# Fitting a nanobody to toxin YoeB

The surface this nanobody covers on toxin YoeB, from the Parcubacteria group, combines a hydrophobic patch of strand with a charged loop and nearby helices. All structures and binding changes here are computed, not measured.

Target: MLIIYPSKKFEKSYKQLPKQIKIKAKQKDLIFRENPFDSRLKTHKLKGELKECYAYSVDYSYRVLFHFINRKTVLYLDIGTHRIYQ

Starting nanobody: QVQLQESGGGLVQAGGSLRLTCALSERNDDINRLGWFRQPPGKEREFVASLLEIIGSTHYTDSVKGRFTISRDNAENTLYLQMNSLKTEDTAVYYCAATKKWSLSERSDVDYWGQGTQVTVSS

Here is the predicted structure of the unmutated complex.
């Protein structure tokens, strides 16, 4: 089980999400805590300025941006449409 | 609103060093990246370096890698640019920059600018 730390930015962005996206995000968070590379998440490493970061899919449009602090500990940076890191 | 105040510019000979300082007037939890841009004579403002606030990772334009170091002092709420092995091509007005975006590589990414400080590198 991963230990997840939400950043202040993540918490602020999460509060502004539509209710249906919050429900999906909670479901994907449970999958992520068990296996961050589960195929349902489509987890991928980012490039360029965010090469220390990853993203996984909540749904077709929404993503969680995160950073591995270590093998068991993750920092959630942001949540929103995939535009947040483009 | 956060305001950015640069200092530390001046005249320096090629091969020399200079340290720029940017004082931030307040903390702003919405700022994700801080950075430095520069405007050489007769050219447009261009990206130099950035720092991702929350994890401290850095990114540099190719022409300054290995010579310039961006750093952050959270206690003093300041951003630094240490410039070593300066070249005449580094002559420019240097600007502190901040953004609410996760990327800071183009002028259009910038939400807050400083007023600039002149760096002149003579041969």
């Amino acid at each position: 089980m991963l230990i997840i730390y939400p950043s202040k930015k993540f918490e602020k962005s999460y509060k502004q999400l539509p209710k249906q996206i919050k429900i999906k995000a909670k479901q994907k968070d449970l999958i992520f805590r068990e296996n961050p590379f589960d195929s349902r998440l489509k987890t991928h490493k980012l490039k360029g300025e965010l090469k220390e970061c990853y993203a996984y899919s909540v749904d077709y449009s929404y993503r969680v941006l995160f950073h591995f602090i270590n093998r068991k500990t993750v920092l959630y940076l942001d949540i929103g449409t995939h535009r947040i890191y483009q | 609103q956060v305001q950015l105040q640069e200092s530390g510019g001046g005249l320096v000979q090629a091969g020399g060093s200079l340290r720029l300082t940017c004082a931030l007037s307040e903390r702003n939890d919405d700022i994700n990246r801080l950075g430095w841009f520069r405007q050489p004579p007769g050219k447009e403002r261009e990206f130099v370096a950035s720092l991702l606030e929350i994890i401290g990772s850095t990114h540099y334009t190719d022409s300054v890698k290995g010579r310039f170091t961006i750093s952050r002092d959270n206690a003093e709420n300041t951003l630094y640019l240490q410039m070593n092995s300066l070249k005449t091509e580094d002559t420019a007005v240097y600007y502190c920059a901040a953004t609410k975006k996760w990327s800071l590589s183009e002028r259009s990414d910038v939400d807050y600018w400083g007023q600039g400080t002149q760096v002149t590198v003579s041969s």

Numbering runs sequentially along each chain, with no antibody scheme. Residues belong to the nanobody unless marked as the target's. Each variant is built on, and compared with, the best design so far.

## The hydrophobic patch and its acidic rim

Problem: Is p.Leu52Ser worse at binding than the starting design?

Solution: Yes, it is predicted to be worse. In CDR2, Leu52 grazes target Leu50 and Cys53, whereas serine makes no lasting contact. Neighboring Ile54 also loses target Leu75, suggesting that hydrophobic bulk here supports the loop.

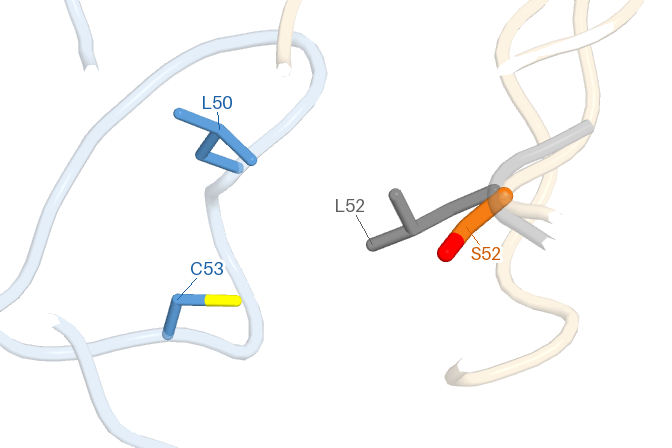
The p.Leu52Ser swap by target Leu50 and Cys53, with the old side chain gray, the new one orange and target residues blue. In every panel, a dashed line is a polar contact in that particular model; only those that persist from model to model count as bonds in the text.

Problem: Does p.Trp102Ile improve binding?

Solution: No, the prediction is a regression. Trp102 in CDR3 lies against target Leu50, Leu65, Leu77, Asp78 and Ile84, and hydrogen-bonds to that aspartate. Isoleucine reaches target Lys9 but loses target Leu77, Ile84 and the bond. The broad ring, with its NH donor, probably suits this patch better.

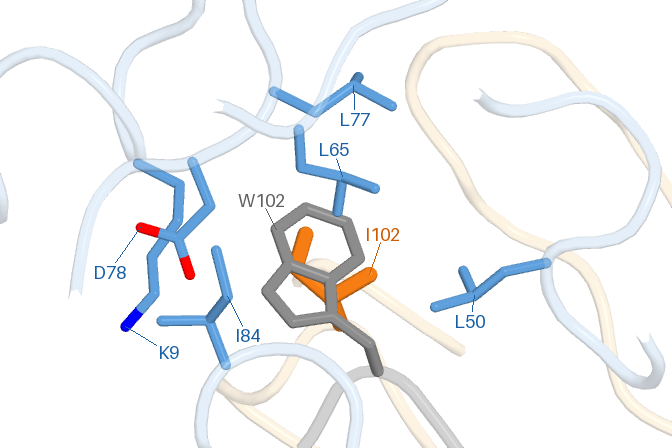
The p.Trp102Ile swap among target Leu50, Leu65, Leu77, Asp78 and Ile84.

Problem: If we make p.Arg33Val + p.Ile54Gln + p.Ser103Thr, do we lose affinity?

Solution: Yes, predicted affinity falls sharply. Originally, Arg33 and Ser103 hydrogen-bond to target Glu49, while Ile54 rests on target Leu75 and Leu77. The variant has no reliable placement, and no single swap can be blamed.

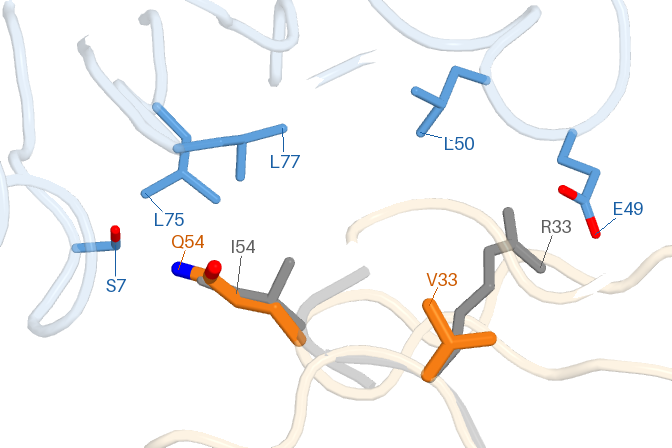
The p.Ile54Gln and p.Arg33Val swaps overlaid on the earlier pose, near target Glu49, Leu75 and Leu77.

Problem: Is binding enhanced by p.Ser57Arg?

Solution: No, it is greatly diminished in the model. Ser57 in CDR2 sits against target Glu52, and arginine keeps that contact while adding a salt bridge. Ser103 loses its bond to target Glu49, though other links to that residue appear, so the contacts do not explain the drop.

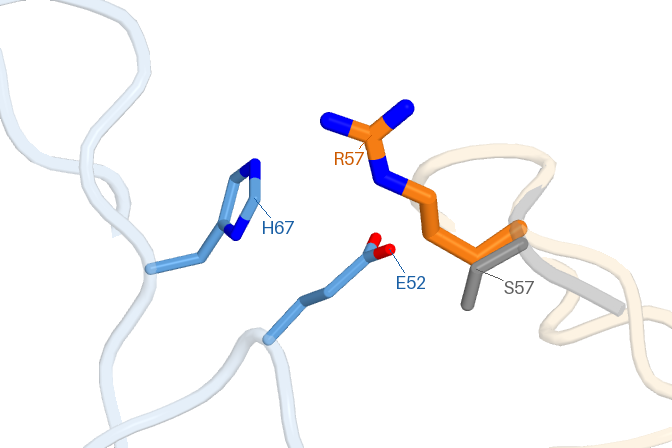
The p.Ser57Arg swap beside target Glu52 and His67.

Problem: Is p.Leu52Ile likely to strengthen binding?

Solution: Yes, a gain is predicted, and Ile52 is carried forward. Isoleucine still brushes target Leu50 and Cys53, now also target Glu49. Ser57 gains a hydrogen bond to target Glu52, while Ile54 loses target Leu77. The branched side chain may settle CDR2 more favorably.

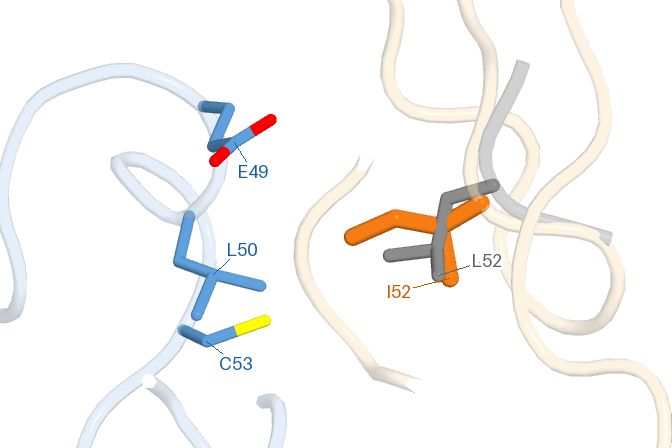
The p.Leu52Ile swap near target Glu49, Leu50 and Cys53.

## Around the target's Glu49 loop

Problem: Is p.Asn32Trp + p.Thr58Trp + p.Ser103Thr worse at binding than the best design so far?

Solution: Yes, far worse by prediction. Beforehand, Asn32 skims target Lys9, Thr58's backbone bonds to target Lys51, and Ser103 bonds to target Glu49. The variant finds no convincing pose. The tryptophans may be too bulky, but their effects are not isolated.

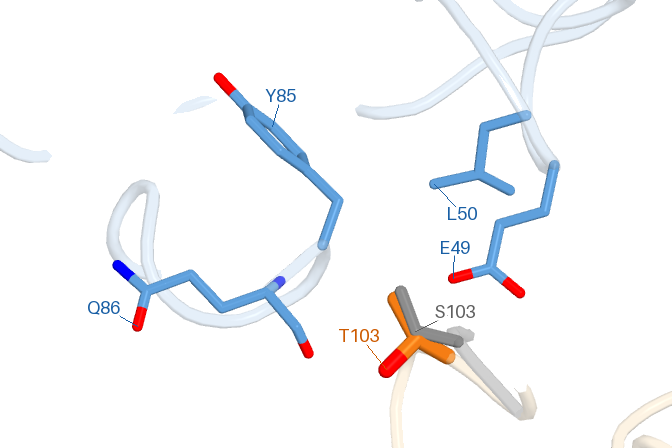
The p.Ser103Thr swap overlaid on the earlier pose, near target Glu49 and Leu50.

Problem: Does p.Ser57Pro + p.Thr58Ser + p.Ser103Asp improve binding?

Solution: No, a large regression is predicted. The original residues hydrogen-bond to target Glu52, Lys51 and Glu49, respectively, and the variant's placement is uncertain. Proline could distort CDR2, and aspartate could repel target Glu49.

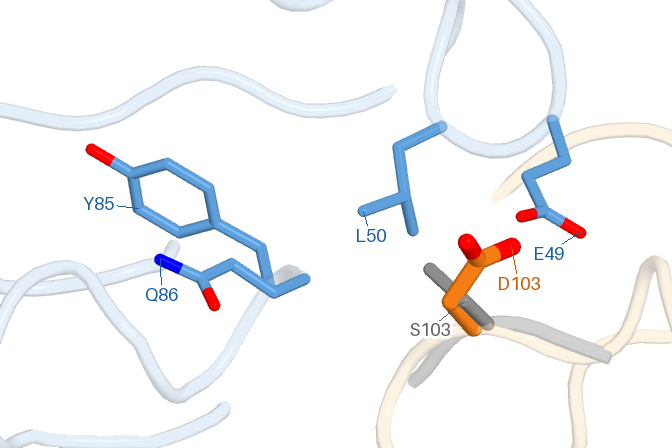
The p.Ser103Asp swap overlaid on the earlier pose, near target Glu49 and Leu50.

Problem: If we make p.Asp29Met + p.Arg33Tyr + p.Ser103Asn, do we lose affinity?

Solution: Yes, computed affinity drops steeply. The nanobody shifts to a different pose, without the Asp29 salt bridge to target Lys8 or the links from positions 33 and 103 to target Glu49. Met29 has no stable partner, Tyr33 grazes the target's own Arg33, and Asn103 bonds to that arginine and the backbone of target Ile4.

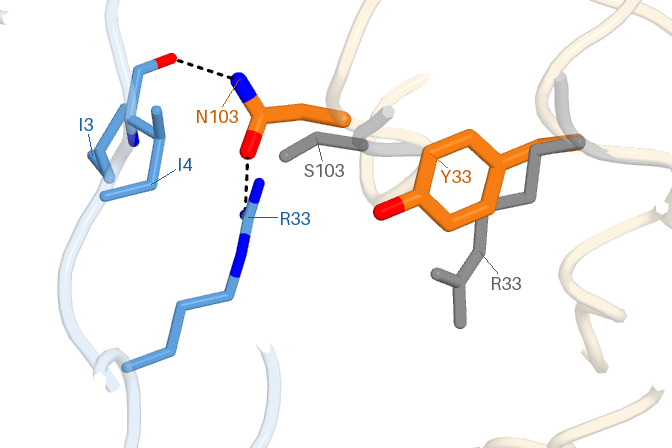
The p.Ser103Asn and p.Arg33Tyr swaps near target Ile3, Ile4 and Arg33, with the earlier binder overlaid on the variant's pose.

Problem: Is binding enhanced by p.Ser103Val?

Solution: Yes, the model shows it enhanced, and Val103 is kept. Serine's hydrogen bond to target Glu49 gives way to packing against target Glu49 and Leu50. Covering nonpolar surface here seems to be worth more than the bond.

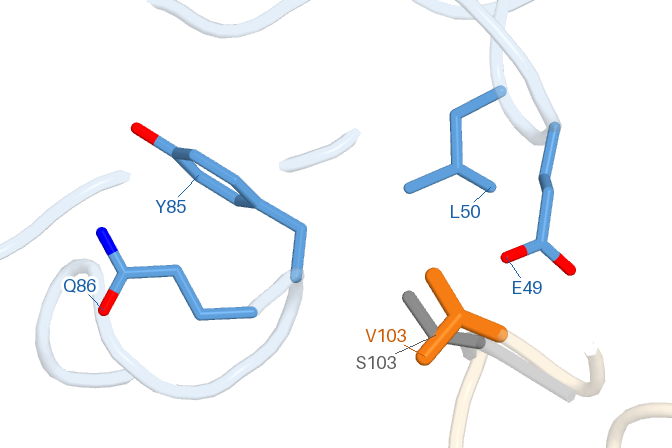
The p.Ser103Val swap near target Glu49, Leu50, Tyr85 and Gln86.

## The target's lysines and the neighboring loop

Problem: Is p.Asp30Leu + p.Asn32Ser + p.Arg33Leu likely to strengthen binding?

Solution: No, it is expected to weaken it greatly. These CDR1 swaps remove the charge pairing Asp30 with target Lys12, shorten the residue beside target Lys9, and take away the arginine holding target Glu49. No dependable pose emerges, perhaps because charge matching suffers.

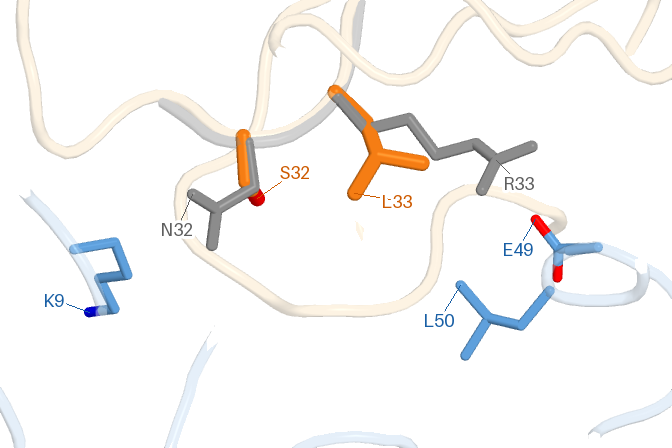
The p.Arg33Leu and p.Asn32Ser swaps overlaid on the earlier pose, near target Lys9, Glu49 and Leu50.

Problem: Is p.Asn32Arg worse at binding than the best design so far?

Solution: Yes, it is predicted to be much worse. Arginine presses against target Lys9, which asparagine only skims, and Val103 reaches target Gln86. Bringing like charges together may outweigh the extra contact.

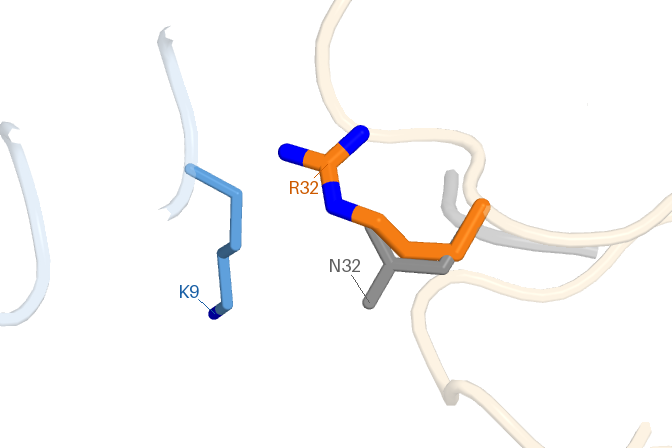
The p.Asn32Arg swap beside target Lys9.

Problem: Does p.Ile52Tyr improve binding?

Solution: No, the model gives a large regression. Ile52 lightly touches target Glu49, Leu50 and Cys53, but with tyrosine the complex cannot be placed reliably. The ring is probably too large for this spot.

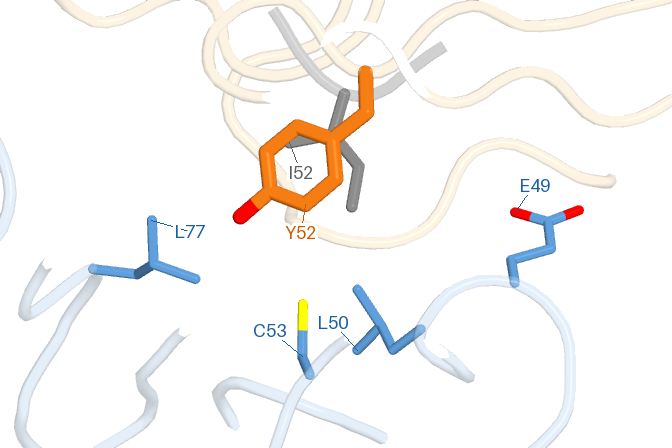
The p.Ile52Tyr swap overlaid on the earlier pose, near target Glu49, Leu50, Cys53 and Leu77.

Problem: If we make p.Asp29Trp + p.Arg33Pro + p.Ile52Val, do we lose affinity?

Solution: Yes, predicted affinity falls a long way. The swaps remove the acid paired with target Lys8 and the arginine on target Glu49, and trim the side chain near target Leu50. No clear pose remains, and valine's own effect is unknown.

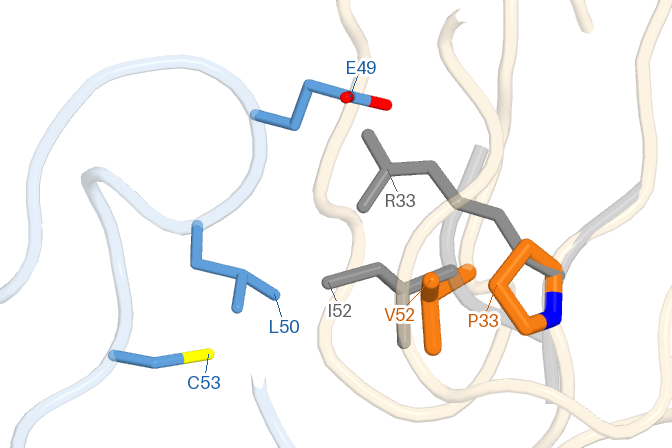
The p.Arg33Pro and p.Ile52Val swaps overlaid on the earlier pose, near target Glu49, Leu50 and Cys53.

## The target's C-terminus and the interface edges

Problem: Is binding enhanced by p.Asn32Leu + p.Lys101Arg + p.Asp109Asn?

Solution: Yes, it is predicted to be enhanced, and all three swaps stay. Leu32 packs against target Lys9 without adding charge. In CDR3, where Lys101 and Asp109 had no lasting partners, Arg101 bonds to the backbone of target Gln86 and Asn109 brushes that residue.

Elsewhere, Ser50 and the Ser105 backbone gain bonds to target Glu49, Val103 slips off it, and His59 meets target Gly48. The credit belongs to the combination.

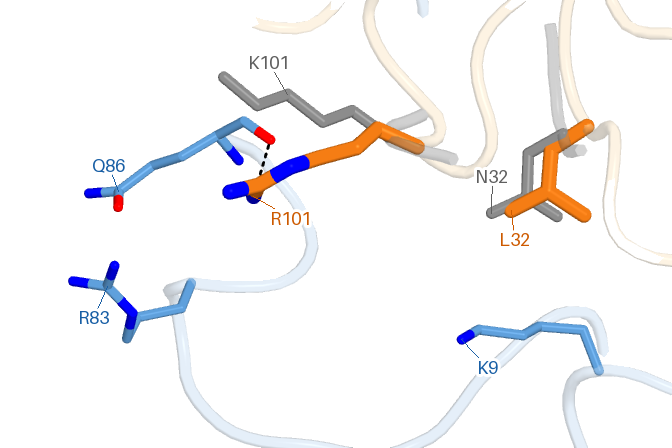
The p.Lys101Arg and p.Asn32Leu swaps near target Lys9, Arg83 and Gln86.

Problem: Is p.Ser105Arg likely to strengthen binding?

Solution: No, it is predicted to be about neutral, so Ser105 stays. Arginine keeps the backbone bond to target Glu49 and trades serine's side-chain bond for packing. Val103 gains contacts while Arg101 loses its bond to target Gln86, and these changes may cancel.

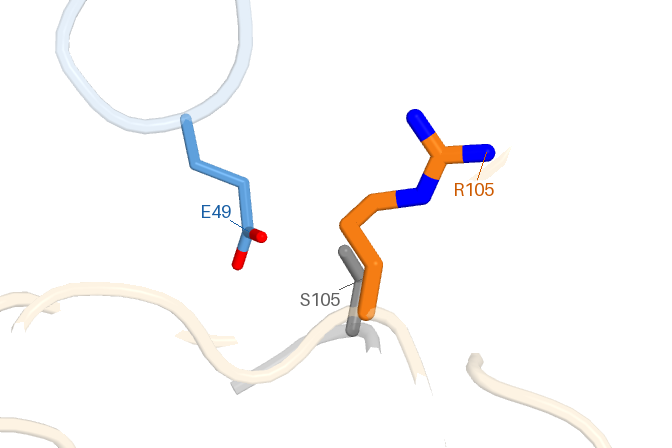
The p.Ser105Arg swap beside target Glu49.

Problem: Is p.Arg101Gly + p.Val110Ile + p.Asp111Asn worse at binding than the best design so far?

Solution: Yes, the prediction is worse. Glycine loses the bond to target Gln86, and Val103 shifts from target Leu50 to that glutamine. Positions 110 and 111 make no steady contact before or after, though they could influence CDR3's shape.

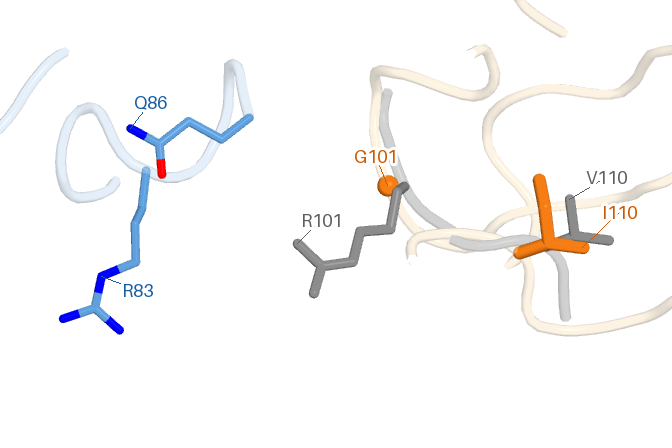
The p.Arg101Gly and p.Val110Ile swaps, with target Arg83 and Gln86.

Problem: Does p.Arg101Tyr improve binding?

Solution: No, a regression is computed. Tyrosine only grazes target Gln86, where arginine bonds to the backbone, although Ile54 picks up target Ser7. Since p.Ser105Arg loses that bond at no net cost, arginine's charge or reach may matter too.

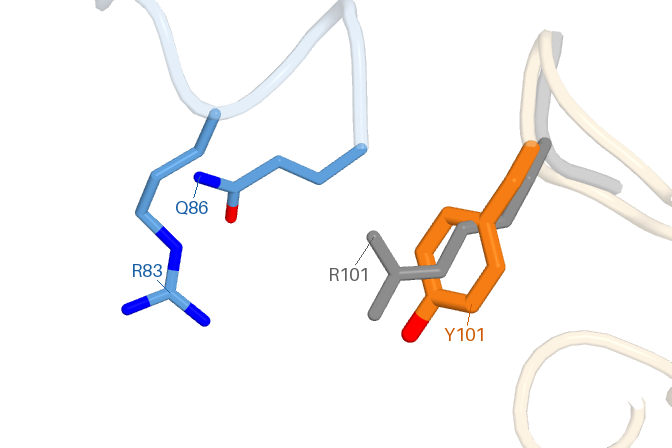
The p.Arg101Tyr swap near target Arg83 and Gln86.

Problem: If we make p.Asn109Val, do we lose affinity?

Solution: No, predicted affinity is roughly kept, and Asn109 stays. Valine gives up a faint contact with target Gln86 and Ser50 loses its bond to target Glu49, while Ile54 and Val103 gain packing. This peripheral position appears tolerant.

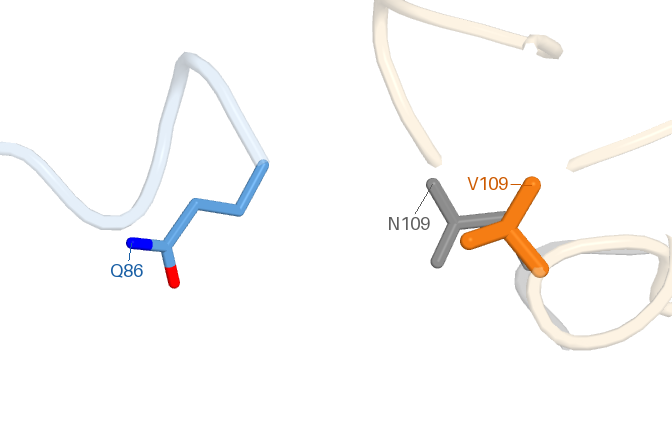
The p.Asn109Val swap near target Gln86.

Problem: Is binding enhanced by p.Leu32Lys + p.Ser57Pro + p.Arg101Tyr?

Solution: No, modelled binding is severely diminished. The swaps put a positive charge beside target Lys9 and replace the residues bonding to target Glu52 and Gln86, leaving no trustworthy pose. Tyr101 costs less alone, which suggests that the other swaps add to the damage.

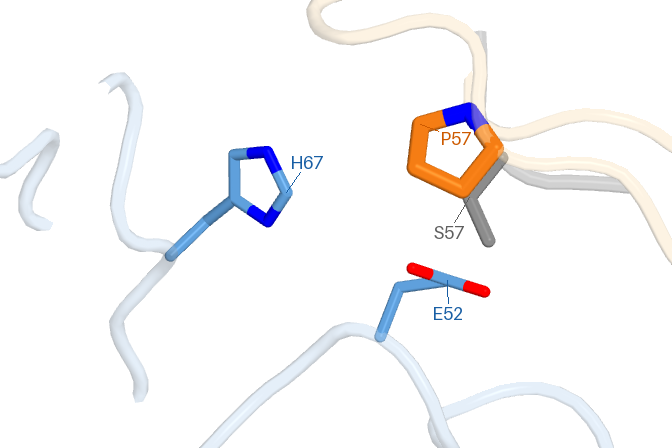
The p.Ser57Pro swap overlaid on the earlier pose, near target Glu52 and His67.

## What this surface asks of a binder

The best design overall carries p.Asn32Leu + p.Leu52Ile + p.Lys101Arg + p.Ser103Val + p.Asp109Asn. It is predicted to bind far better than the start, with a confidently modelled interface.

Final nanobody: QVQLQESGGGLVQAGGSLRLTCALSERNDDILRLGWFRQPPGKEREFVASLIEIIGSTHYTDSVKGRFTISRDNAENTLYLQMNSLKTEDTAVYYCAATKRWVLSERSNVDYWGQGTQVTVSS

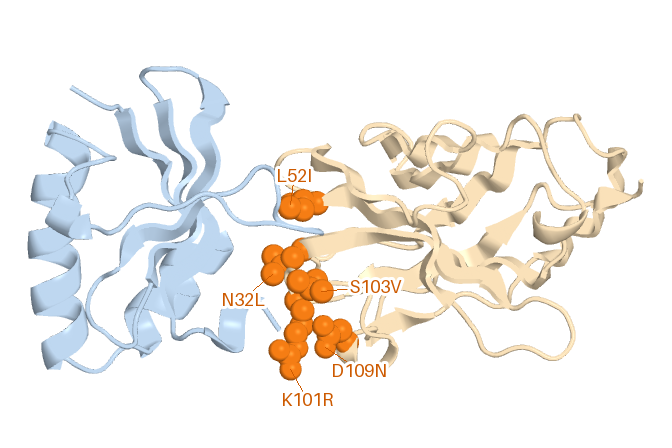
The final complex, with the target pale blue, the nanobody pale orange and the changed side chains as orange spheres.

The predictions favor a hydrophobic center: Trp102 spanning target Leu50, Leu65 and Leu77 while bonding to target Asp78, Val103 on target Leu50, and a medium-sized aliphatic residue, best isoleucine, at 52. Ile54 and Ile55 extend the packing to target Leu75 and His67.

Around that center, the favored design holds target Glu49 with Arg33, Ser50 and the backbone of residues 104 and 105. Asp29 and Asp30 pair with target Lys8 and Lys12. Every variant replacing Asp29, Asp30 or Arg33 fares badly, though always with other swaps present. Uncharged Leu32 appears to suit target Lys9, small polar Ser57 target Glu52, and Arg101 the target's C-terminus. Positions 105 and 109 allow some freedom.

The predictions argue against serine or tyrosine at 52, isoleucine at 102, tyrosine at 101, and arginine at 32 or 57, even where it adds packing or a salt bridge.